# Reading an antibody interface with MJ0764

An isoleucine stands out in a loop near the C-terminus of the target, the uncharacterized protein MJ0764 from Methanocaldococcus jannaschii. Both chains of an antibody Fv gather around it. Nothing here was measured: all structures and outcomes are computed predictions.

Target sequence: MIEKVYEFKRDAKTKVVEKLVNTEHVQINHIVLPRGEQMPKHYSNSYVHLIIIKGEMTLTLEDQEPHNYKEGNIVYVPFNVKMLIQNINSDILEFFVVKAPHPKKLNAPEDPIKCE

Starting Fv: VH: QVQLVESGGGVVRPGRSLRLSCAASGFTFRLHRMNWVRQAPGKGLEWVAYIFDEGSIKYYRDSVKGRFTISRDDSKNTLYLQMNSLRTEDTAVYYCARSTLVGSEDEFITNIIDVWGLGTTVTVSS VL: DIVMTQSPLSLSVTPGEPASISCRSSQSLVDSDGYNELDWYLQKPGHSPQLLIYLGSNRASGVPDRFSGSGSGTEYTLKISRVEAEDVGVYYCMQHLSSRYTFGQGTKLEIK

Structure prediction before any mutation:
Amino acid sequence: MIEKVYEFKRDAKTKVVEKLVNTEHVQINHIVLPRGEQMPKHYSNSYVHLIIIKGEMTLTLEDQEPHNYKEGNIVYVPFNVKMLIQNINSDILEFFVVKAPHPKKLNAPEDPIKCE
Amino acid sequence: QVQLVESGGGVVRPGRSLRLSCAASGFTFRLHRMNWVRQAPGKGLEWVAYIFDEGSIKYYRDSVKGRFTISRDDSKNTLYLQMNSLRTEDTAVYYCARSTLVGSEDEFITNIIDVWGLGTTVTVSS
Amino acid sequence: DIVMTQSPLSLSVTPGEPASISCRSSQSLVDSDGYNELDWYLQKPGHSPQLLIYLGSNRASGVPDRFSGSGSGTEYTLKISRVEAEDVGVYYCMQHLSSRYTFGQGTKLEIK
Repeated sequence: MIEKVYEFKRDAKTKVVEKLVNTEHVQINHIVLPRGEQMPKHYSNSYVHLIIIKGEMTLTLEDQEPHNYKEGNIVYVPFNVKMLIQNINSDILEFFVVKAPHPKKLNAPEDPIKCE
Repeated sequence: QVQLVESGGGVVRPGRSLRLSCAASGFTFRLHRMNWVRQAPGKGLEWVAYIFDEGSIKYYRDSVKGRFTISRDDSKNTLYLQMNSLRTEDTAVYYCARSTLVGSEDEFITNIIDVWGLGTTVTVSS
Repeated sequence: DIVMTQSPLSLSVTPGEPASISCRSSQSLVDSDGYNELDWYLQKPGHSPQLLIYLGSNRASGVPDRFSGSGSGTEYTLKISRVEAEDVGVYYCMQHLSSRYTFGQGTKLEIK
């Protein structure tokens, strides 16, 4: 078939982290965070678009104050930005993480220093 | 070989301007945050500013904010520091410095300053 | 700004003997994941600074194992188990927990 179909979990009430699409052109992950849950802090490893489809995301970038974004928003985060994603204010936060290009294609900083 | 070479230093009177340049080679410049760090004669190190890979995101020490502008031209592998309204306390050797991500490709922990340039001297005096 | 305080500011060491340099911060340097956002640098006479230790205790590439870093929170220590002549210079700690980086005052190491 020419097209490829990727299914994601729907109506989840528990934490979900699904790596749905993983091509050289794009990585797409599906995330569900119940109230009080969060993603680990990390530095964005590509040019990231967060597509919020349910609930409210509390997003902290670098030393900025936390900002809240409701469903129906797409939030852009540039490469190499420290980010923390939390669900503080909603029953369920559901969003997609789109990374384009795939992080591997960015030639992520040559020879990153490894932590022992 | 990673190399950072600063230029554009000199002797100027207070209130004047200088523009420093840092030529980078031996690494993928556009994928690193870049810094300026200075050292006054006989004194310690003092961070001045850094700029993200995304050249619109910048941070400055308070004493230079509004007077200095950090910028980068990724097509030329060059970092800049525009220094306006110079004061005698800005007299220092100015170092260009590279930051590098620590961690793995799937989970980066932080950025650290890992490579320093040779320095260029700025003297602000009457 | 986070204030970084080093002690001593100067020390003289007989070759082959140990040396210890402390760095204290005005607030904890531990990030939300438990990492110490504190690095150590050496500036040899007439040279640019070079990275020695990152994240409190990790040796940078090419740094001899006689250098070690320890500590957490607000107190950090750099140790040299056996000082050599090439270790002469000024040692700096630096925090990068804040978006505005700060250095300690420096510790000058000399050979007796």

With each chain numbered sequentially, that residue is target Ile113, whose backbone pairs with heavy Leu101 and Gly103 in CDR-H3. Elsewhere, heavy Arg33 forms a salt bridge with target Glu62, as light Asp31 and Asp33 do with target Lys41. Each step makes replacements in the template, the best design so far.

## Step 1: Heavy R33K, light V30L and S99N

Are these replacements predicted to be deleterious to binding?

Result: Yes, severely, and the template stays.

In CDR-H1, heavy Arg33 holds target Glu62 and the Asn80 backbone, while light Ser99 in CDR-L3 bonds to target Asp63. Light Val30 has no lasting contact. The variant cannot be placed reliably on the target, and no single replacement can be blamed.

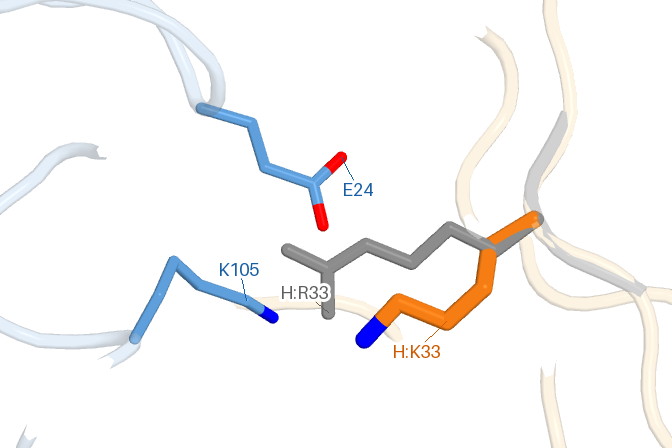
Heavy R33K is shown with target Glu24 and Lys105, the old binder overlaid on the new pose (old side chain gray, new orange, target blue). Throughout, dashed lines are the polar contacts of just the one model drawn; a bond that most other predictions lack is treated as absent in the text.

## Step 2: Light D33N

Does light D33N impair binding?

Result: Yes, predicted binding is impaired, so it is dropped.

This CDR-L1 position trades its salt bridge with target Lys41 for a bond to that residue's backbone and contact with target Pro40. The Fv shifts, and heavy Leu101 loses its bond to target Ile113. On this template, a neutral amide seems a poor substitute for the charge pair.

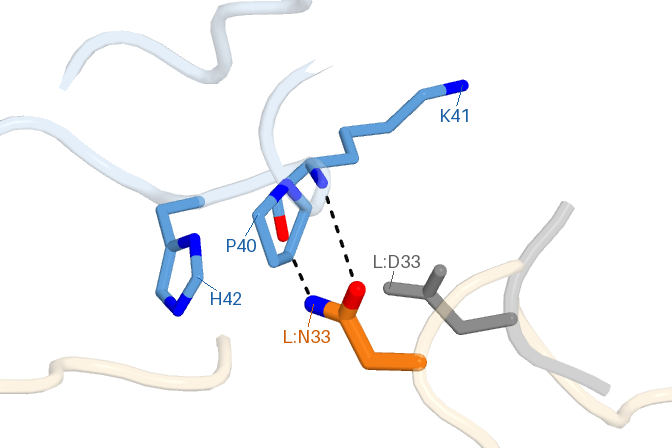
Light D33N is shown with target Pro40, Lys41 and His42.

## Step 3: Heavy E107Y, light A60F and S98T

Is this variant predicted to bind more strongly?

Result: Yes, it appears to, and it becomes the template.

Heavy Glu107 in CDR-H3 has no consistent partner, whereas tyrosine lies against target Pro40 and His42, rings that suit an aromatic face. Light Phe60 only grazes target Ile113, and light Thr98, like the serine, only grazes target Asp63. Tyrosine is the likeliest contributor, but three residues change and the Fv moves.

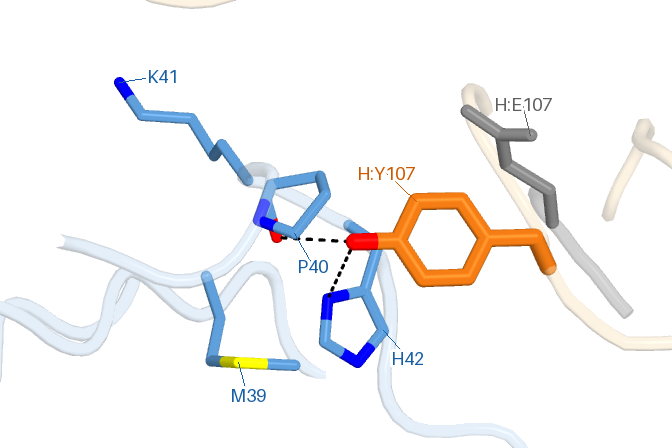
Heavy E107Y is shown with target Met39 through His42.

## Step 4: Heavy H32N

What is heavy H32N likely to do to binding?

Result: Likely nothing, by the prediction, and the template stays.

Neither histidine nor asparagine at this CDR-H1 position engages the target steadily here, which may explain the tolerance.

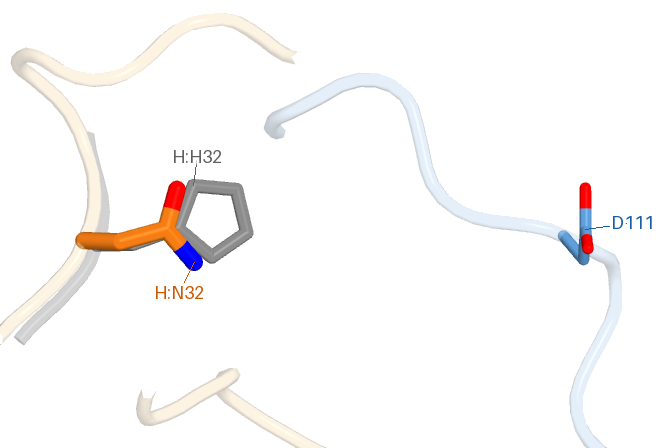
Heavy H32N is shown with target Asp111.

## Step 5: Heavy T28A, L31I and D114V

Would the Fv bind better or worse after these replacements?

Result: Far worse, as modelled, and none is kept.

In CDR-H1, heavy Ala28 meets target Asn107 but lacks the threonine hydroxyl that bonds to target Glu110. Heavy Ile31 keeps target Phe79 and exchanges target Leu106 for Asn107 and Ala108. Heavy Val114 skims target Ile113, where aspartate has no steady partner. Lost polar bonding or altered loop shape could be responsible.

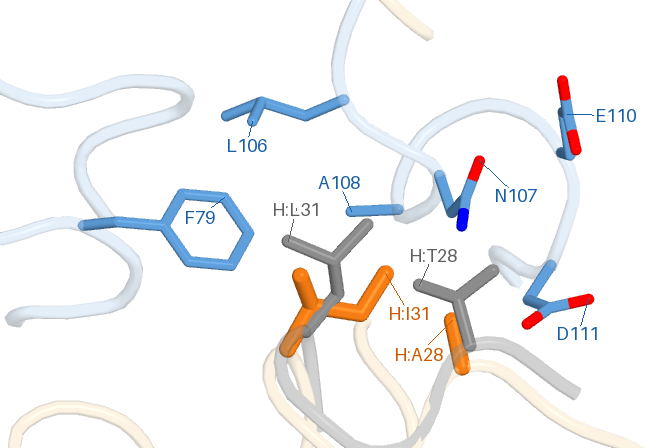
Heavy L31I and T28A are shown with target Phe79, Leu106, Asn107, Ala108 and Glu110.

## Step 6: Heavy T110A

Should you expect heavy T110A to boost binding?

Result: No, expect no real change, so threonine stays.

Both side chains at this CDR-H3 position merely brush target Tyr43. The Fv resettles, and gains and losses elsewhere appear to cancel.

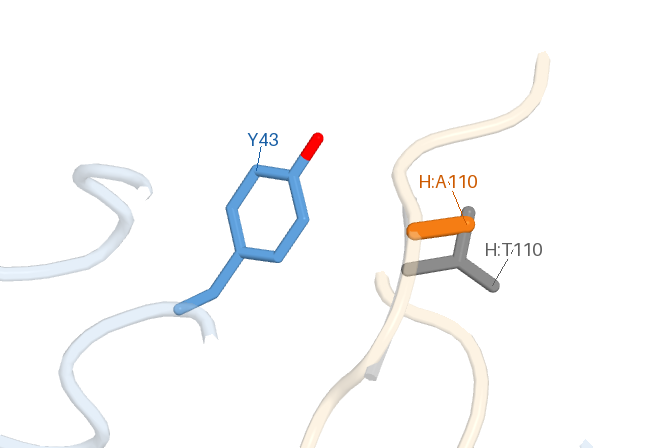
Heavy T110A is shown with target Tyr43.

## Step 7: Heavy Y107S

Is heavy Y107S deleterious to binding?

Result: Yes, it is predicted to be, and tyrosine stays.

Serine keeps a hydroxyl but loses the contact with target Pro40 and His42. Because nothing else is replaced, this supports the inference that the ring contributes to the gain in step 3.

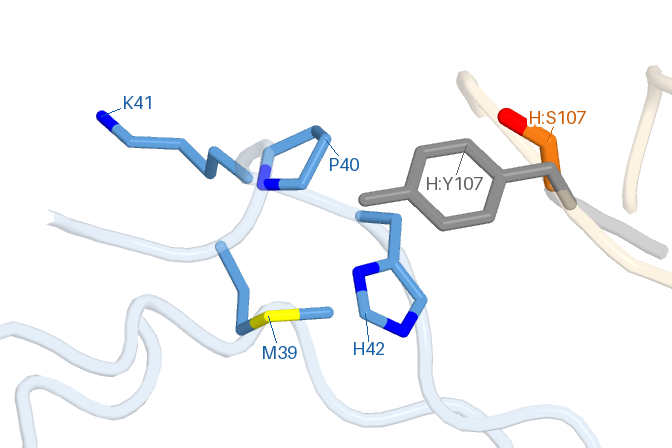
Heavy Y107S is shown with target Met39 through His42.

## Step 8: Heavy R30S, R33K and F52V

Do these replacements impair binding?

Result: Yes, computed binding is impaired, and the template stands.

Heavy Lys33 keeps the charge but loses arginine's links to target Glu62 and the Asn80 backbone; a shorter side chain with one amine may be unable to span both. In CDR-H2, heavy Val52 meets target Asn80 instead of Glu62 and Val81. Heavy position 30 remains peripheral. This step alone cannot separate the three effects.

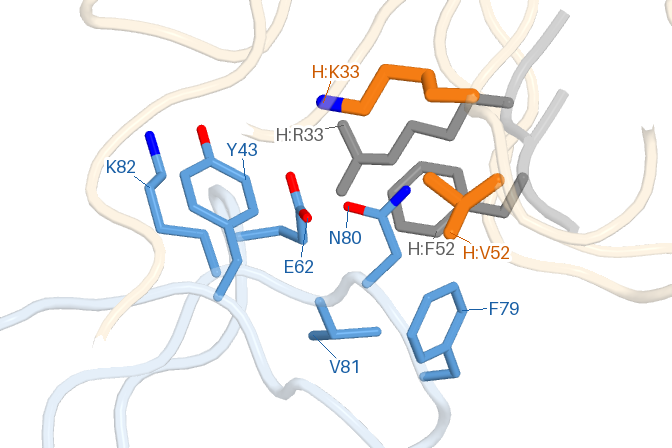
Heavy R33K and F52V are shown with target Tyr43, Glu62, Asn80 and Val81.

## Step 9: Light F60Y

Is the light F60Y variant predicted to bind more strongly?

Result: No, it appears comparable, and phenylalanine stays.

Tyrosine in CDR-L2 rests against target Ile113, which phenylalanine scarcely reaches. Closer contact at this edge apparently adds little.

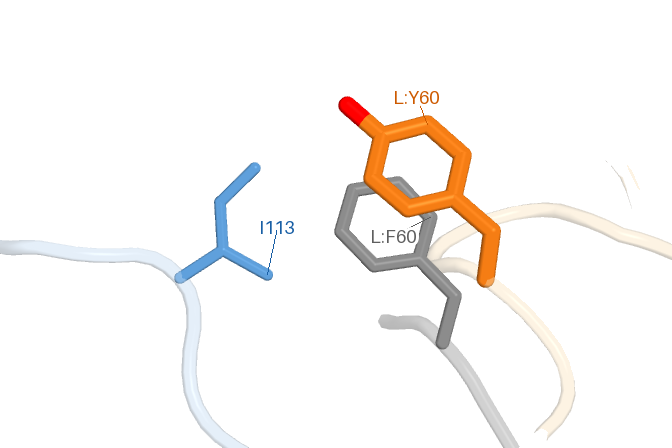
Light F60Y is shown with target Ile113.

## Step 10: Heavy D106Y

What is heavy D106Y likely to do to binding?

Result: Little or nothing is expected, so it is not kept.

Aspartate in CDR-H3 forms a salt bridge with target Lys19. With tyrosine, the Fv moves and the ring lies against target Lys114. One interaction may simply compensate for the other.

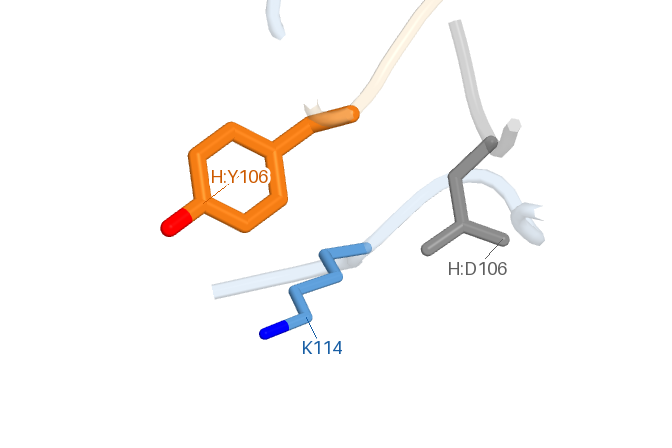
Heavy D106Y is shown with target Lys114, the old binder overlaid on the new pose.

## Step 11: Heavy T100W

Would the Fv bind better or worse after heavy T100W?

Result: Worse, the prediction suggests, and threonine stays.

This CDR-H3 threonine has no lasting contact in the template. Tryptophan reaches target Ala108 and bonds to the target Pro109 backbone, but heavy Phe108 loses its backbone pairing with target Tyr43, and light Asp31 its salt bridge with target Lys41. The bulk may disturb more than it adds.

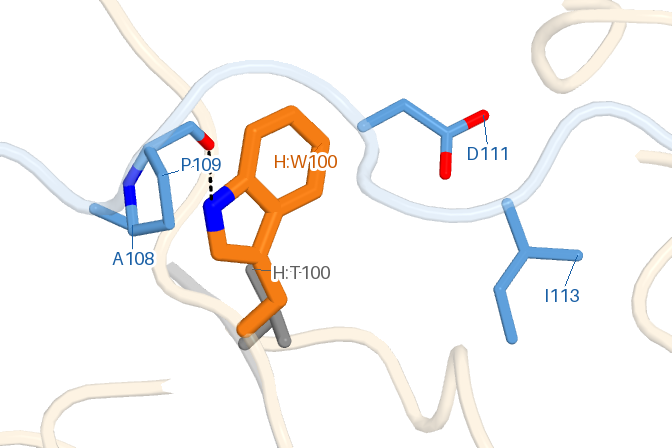
Heavy T100W is shown with target Ala108, Pro109, Asp111 and Ile113.

## Step 12: Light L97R

Should you expect light L97R to boost binding?

Result: No, expect no change, and the template stays.

Leucine in CDR-L3 hardly reaches target Asp63, and arginine finds no stable partner. Adding a positive charge near an acid does not guarantee a salt bridge.

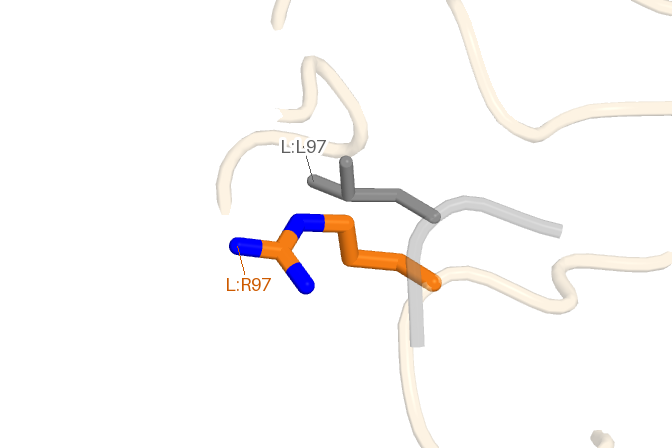
Light L97R is shown with no target residue close enough to draw.

## Step 13: Heavy F52V

Is heavy F52V alone deleterious to binding?

Result: No, it is predicted to be slightly advantageous, and it joins the template.

Valine gives up the ring's contacts with target Glu62 and Val81 and sits against target Asn80. The smaller residue may let the Fv settle differently: heavy Tyr50 now bonds to target Glu62, and heavy Arg33 reaches target Tyr43. The loss in step 8 therefore probably involves one or both arginine replacements.

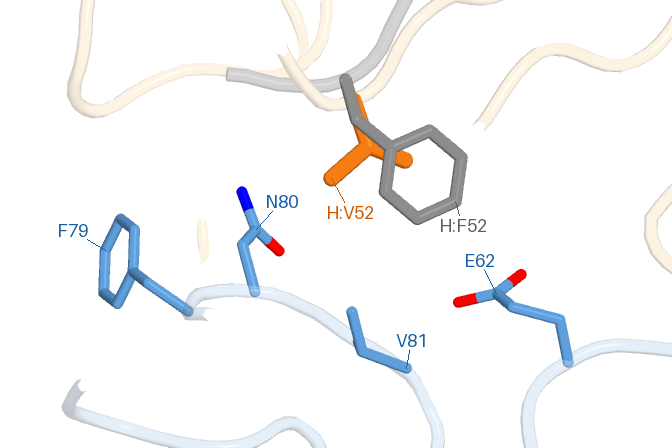
Heavy F52V is shown with target Glu62, Phe79, Asn80 and Val81.

## Step 14: Light D33N

Does light D33N impair binding on the current template?

Result: No, it improves predicted binding and is carried forward.

Unlike in step 2, light Asp33 has no salt bridge to lose. It touches target Pro40 and bonds to the target Lys41 backbone, and asparagine preserves that bond. An unpaired charge is costly to take out of water, so the amide may now do the job more cheaply.

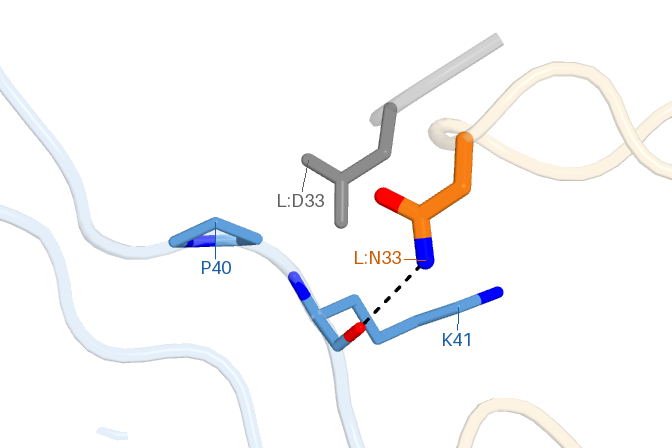
Light D33N is shown with target Pro40 and Lys41.

## Step 15: Heavy T110A

Is the heavy T110A variant of this template predicted to bind more strongly?

Result: Yes, it appears to, and it becomes the template.

Alanine, like threonine, only brushes target Tyr43, although neighboring heavy Asn111 now rests against that ring. The contacts do not clearly explain why a replacement that is neutral in step 6 helps here.

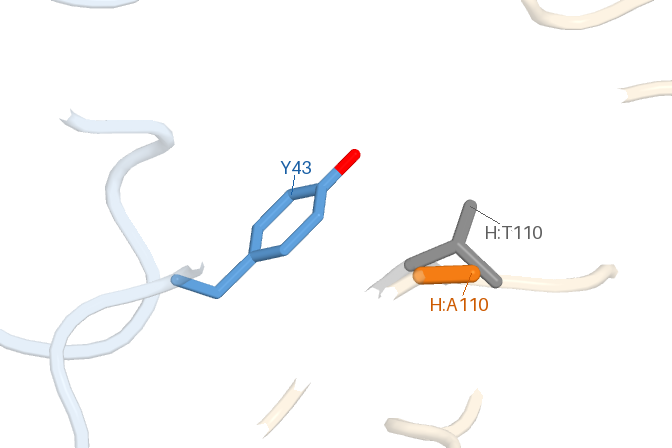
Heavy T110A is shown with target Tyr43.

## Step 16: Heavy T28N and H32A, light L97W

What are these replacements likely to do to binding?

Result: They are expected to diminish it, and none is kept.

Heavy Thr28 and His32 both bond to target Glu110 in this template. As the Fv shifts, heavy Asn28 bonds through its backbone to target Asp111 instead, and heavy Ala32 cannot replace histidine's bond. Light Trp97 retains leucine's backbone bond to target Lys82. The lost hold on target Glu110 is a plausible cause.

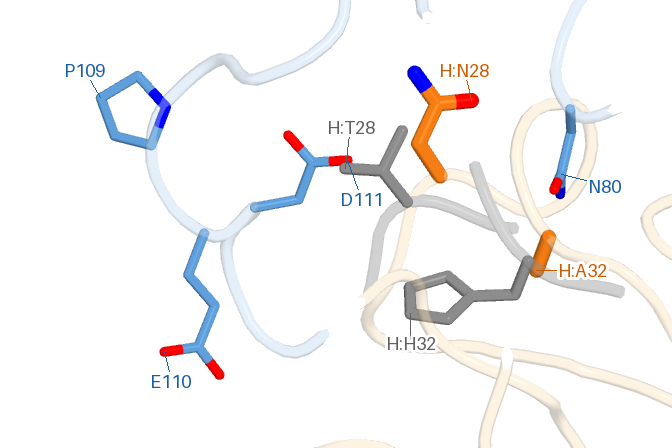
Heavy T28N and H32A are shown with target Asn80, Pro109, Glu110 and Asp111.

## Step 17: Heavy L101M

Would the Fv bind better or worse after heavy L101M?

Result: Worse, as computed, so leucine stays.

Leucine fits against target Tyr43, Phe79 and Asn80. Methionine keeps the latter two and the backbone bond to target Ile113, but loses the tyrosine. A branched side chain seems to fill this aromatic patch better than a flexible, linear one.

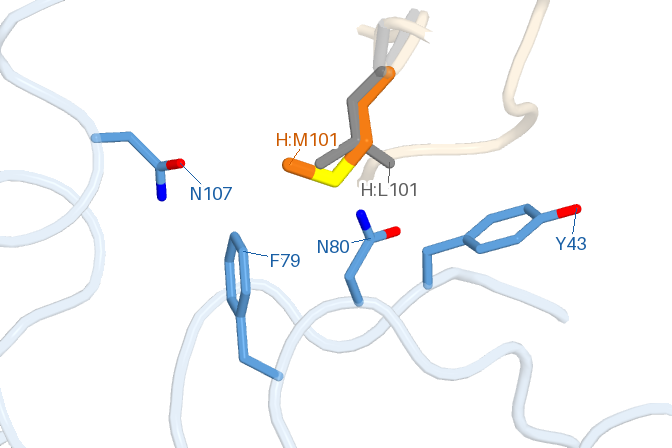
Heavy L101M is shown with target Tyr43, Phe79, Asn80 and Asn107.

## Step 18: Heavy R30S, H32Y and S104Y

Should you expect these replacements to boost binding?

Result: No, expect a decline, and the template stays.

Heavy Ser30 loses arginine's bond to the target Leu106 backbone. Heavy Tyr32 still bonds to target Glu110 and adds contact with target Pro109, while heavy position 104 stays marginal. Heavy Leu101 also loses its pairing with target Ile113. The lost bonds may outweigh the additions, though no replacement is isolated.

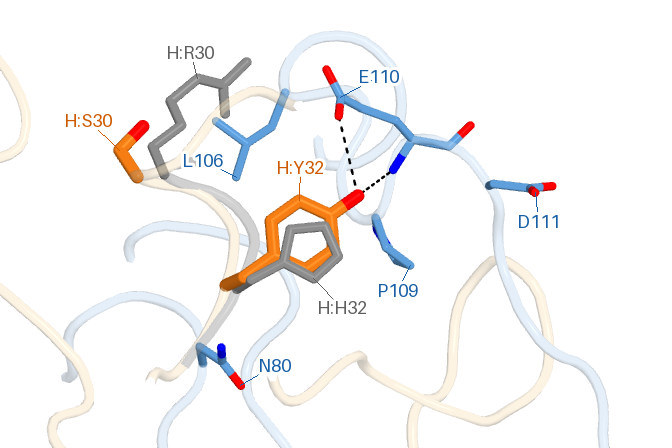
Heavy H32Y and R30S are shown with target Leu106, Pro109 and Glu110.

## What the target wants

The best design is the template from step 15, predicted to bind far better than the start. It carries heavy F52V, E107Y and T110A with light D33N, A60F and S98T.

Final Fv: VH: QVQLVESGGGVVRPGRSLRLSCAASGFTFRLHRMNWVRQAPGKGLEWVAYIVDEGSIKYYRDSVKGRFTISRDDSKNTLYLQMNSLRTEDTAVYYCARSTLVGSEDYFIANIIDVWGLGTTVTVSS VL: DIVMTQSPLSLSVTPGEPASISCRSSQSLVDSNGYNELDWYLQKPGHSPQLLIYLGSNRFSGVPDRFSGSGSGTEYTLKISRVEAEDVGVYYCMQHLTSRYTFGQGTKLEIK

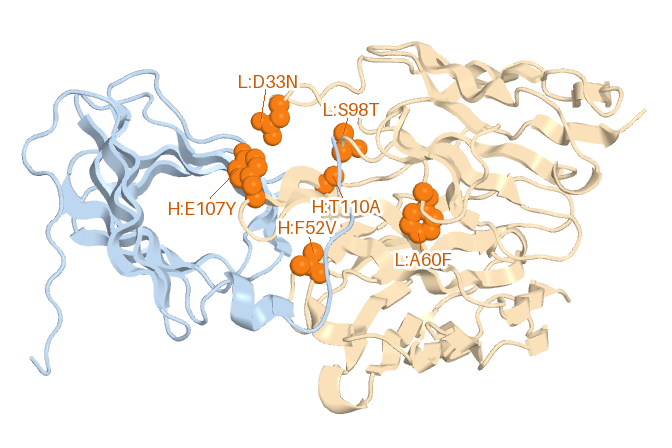
The final complex shows the target in pale blue and the Fv in pale orange, with side chains that differ from the start as orange spheres.

The predictions favor a CDR-H3 with branched, hydrophobic heavy Leu101 against target Tyr43 and Phe79, aromatic heavy Tyr107 against target Pro40 and His42, and intact backbone pairing with target Ile113 and Tyr43. They also appear to favor heavy Arg33 spanning target Glu62 and Asn80, and polar heavy Thr28, Arg30 and His32 along target Leu106 to Glu110, although that evidence comes from combined replacements.

Smaller side chains are favored at heavy 52, slightly, and at heavy 110, depending on the template. At light 33, the predictions prefer aspartate while it has a salt bridge to target Lys41, and asparagine once that bridge is gone.

They argue against tryptophan's bulk at heavy 100, methionine at heavy 101 and removing the ring at heavy 107. Replacements at light 60, light 97 and heavy 106 make little predicted difference when tried alone, and a new contact is best judged together with what it displaces.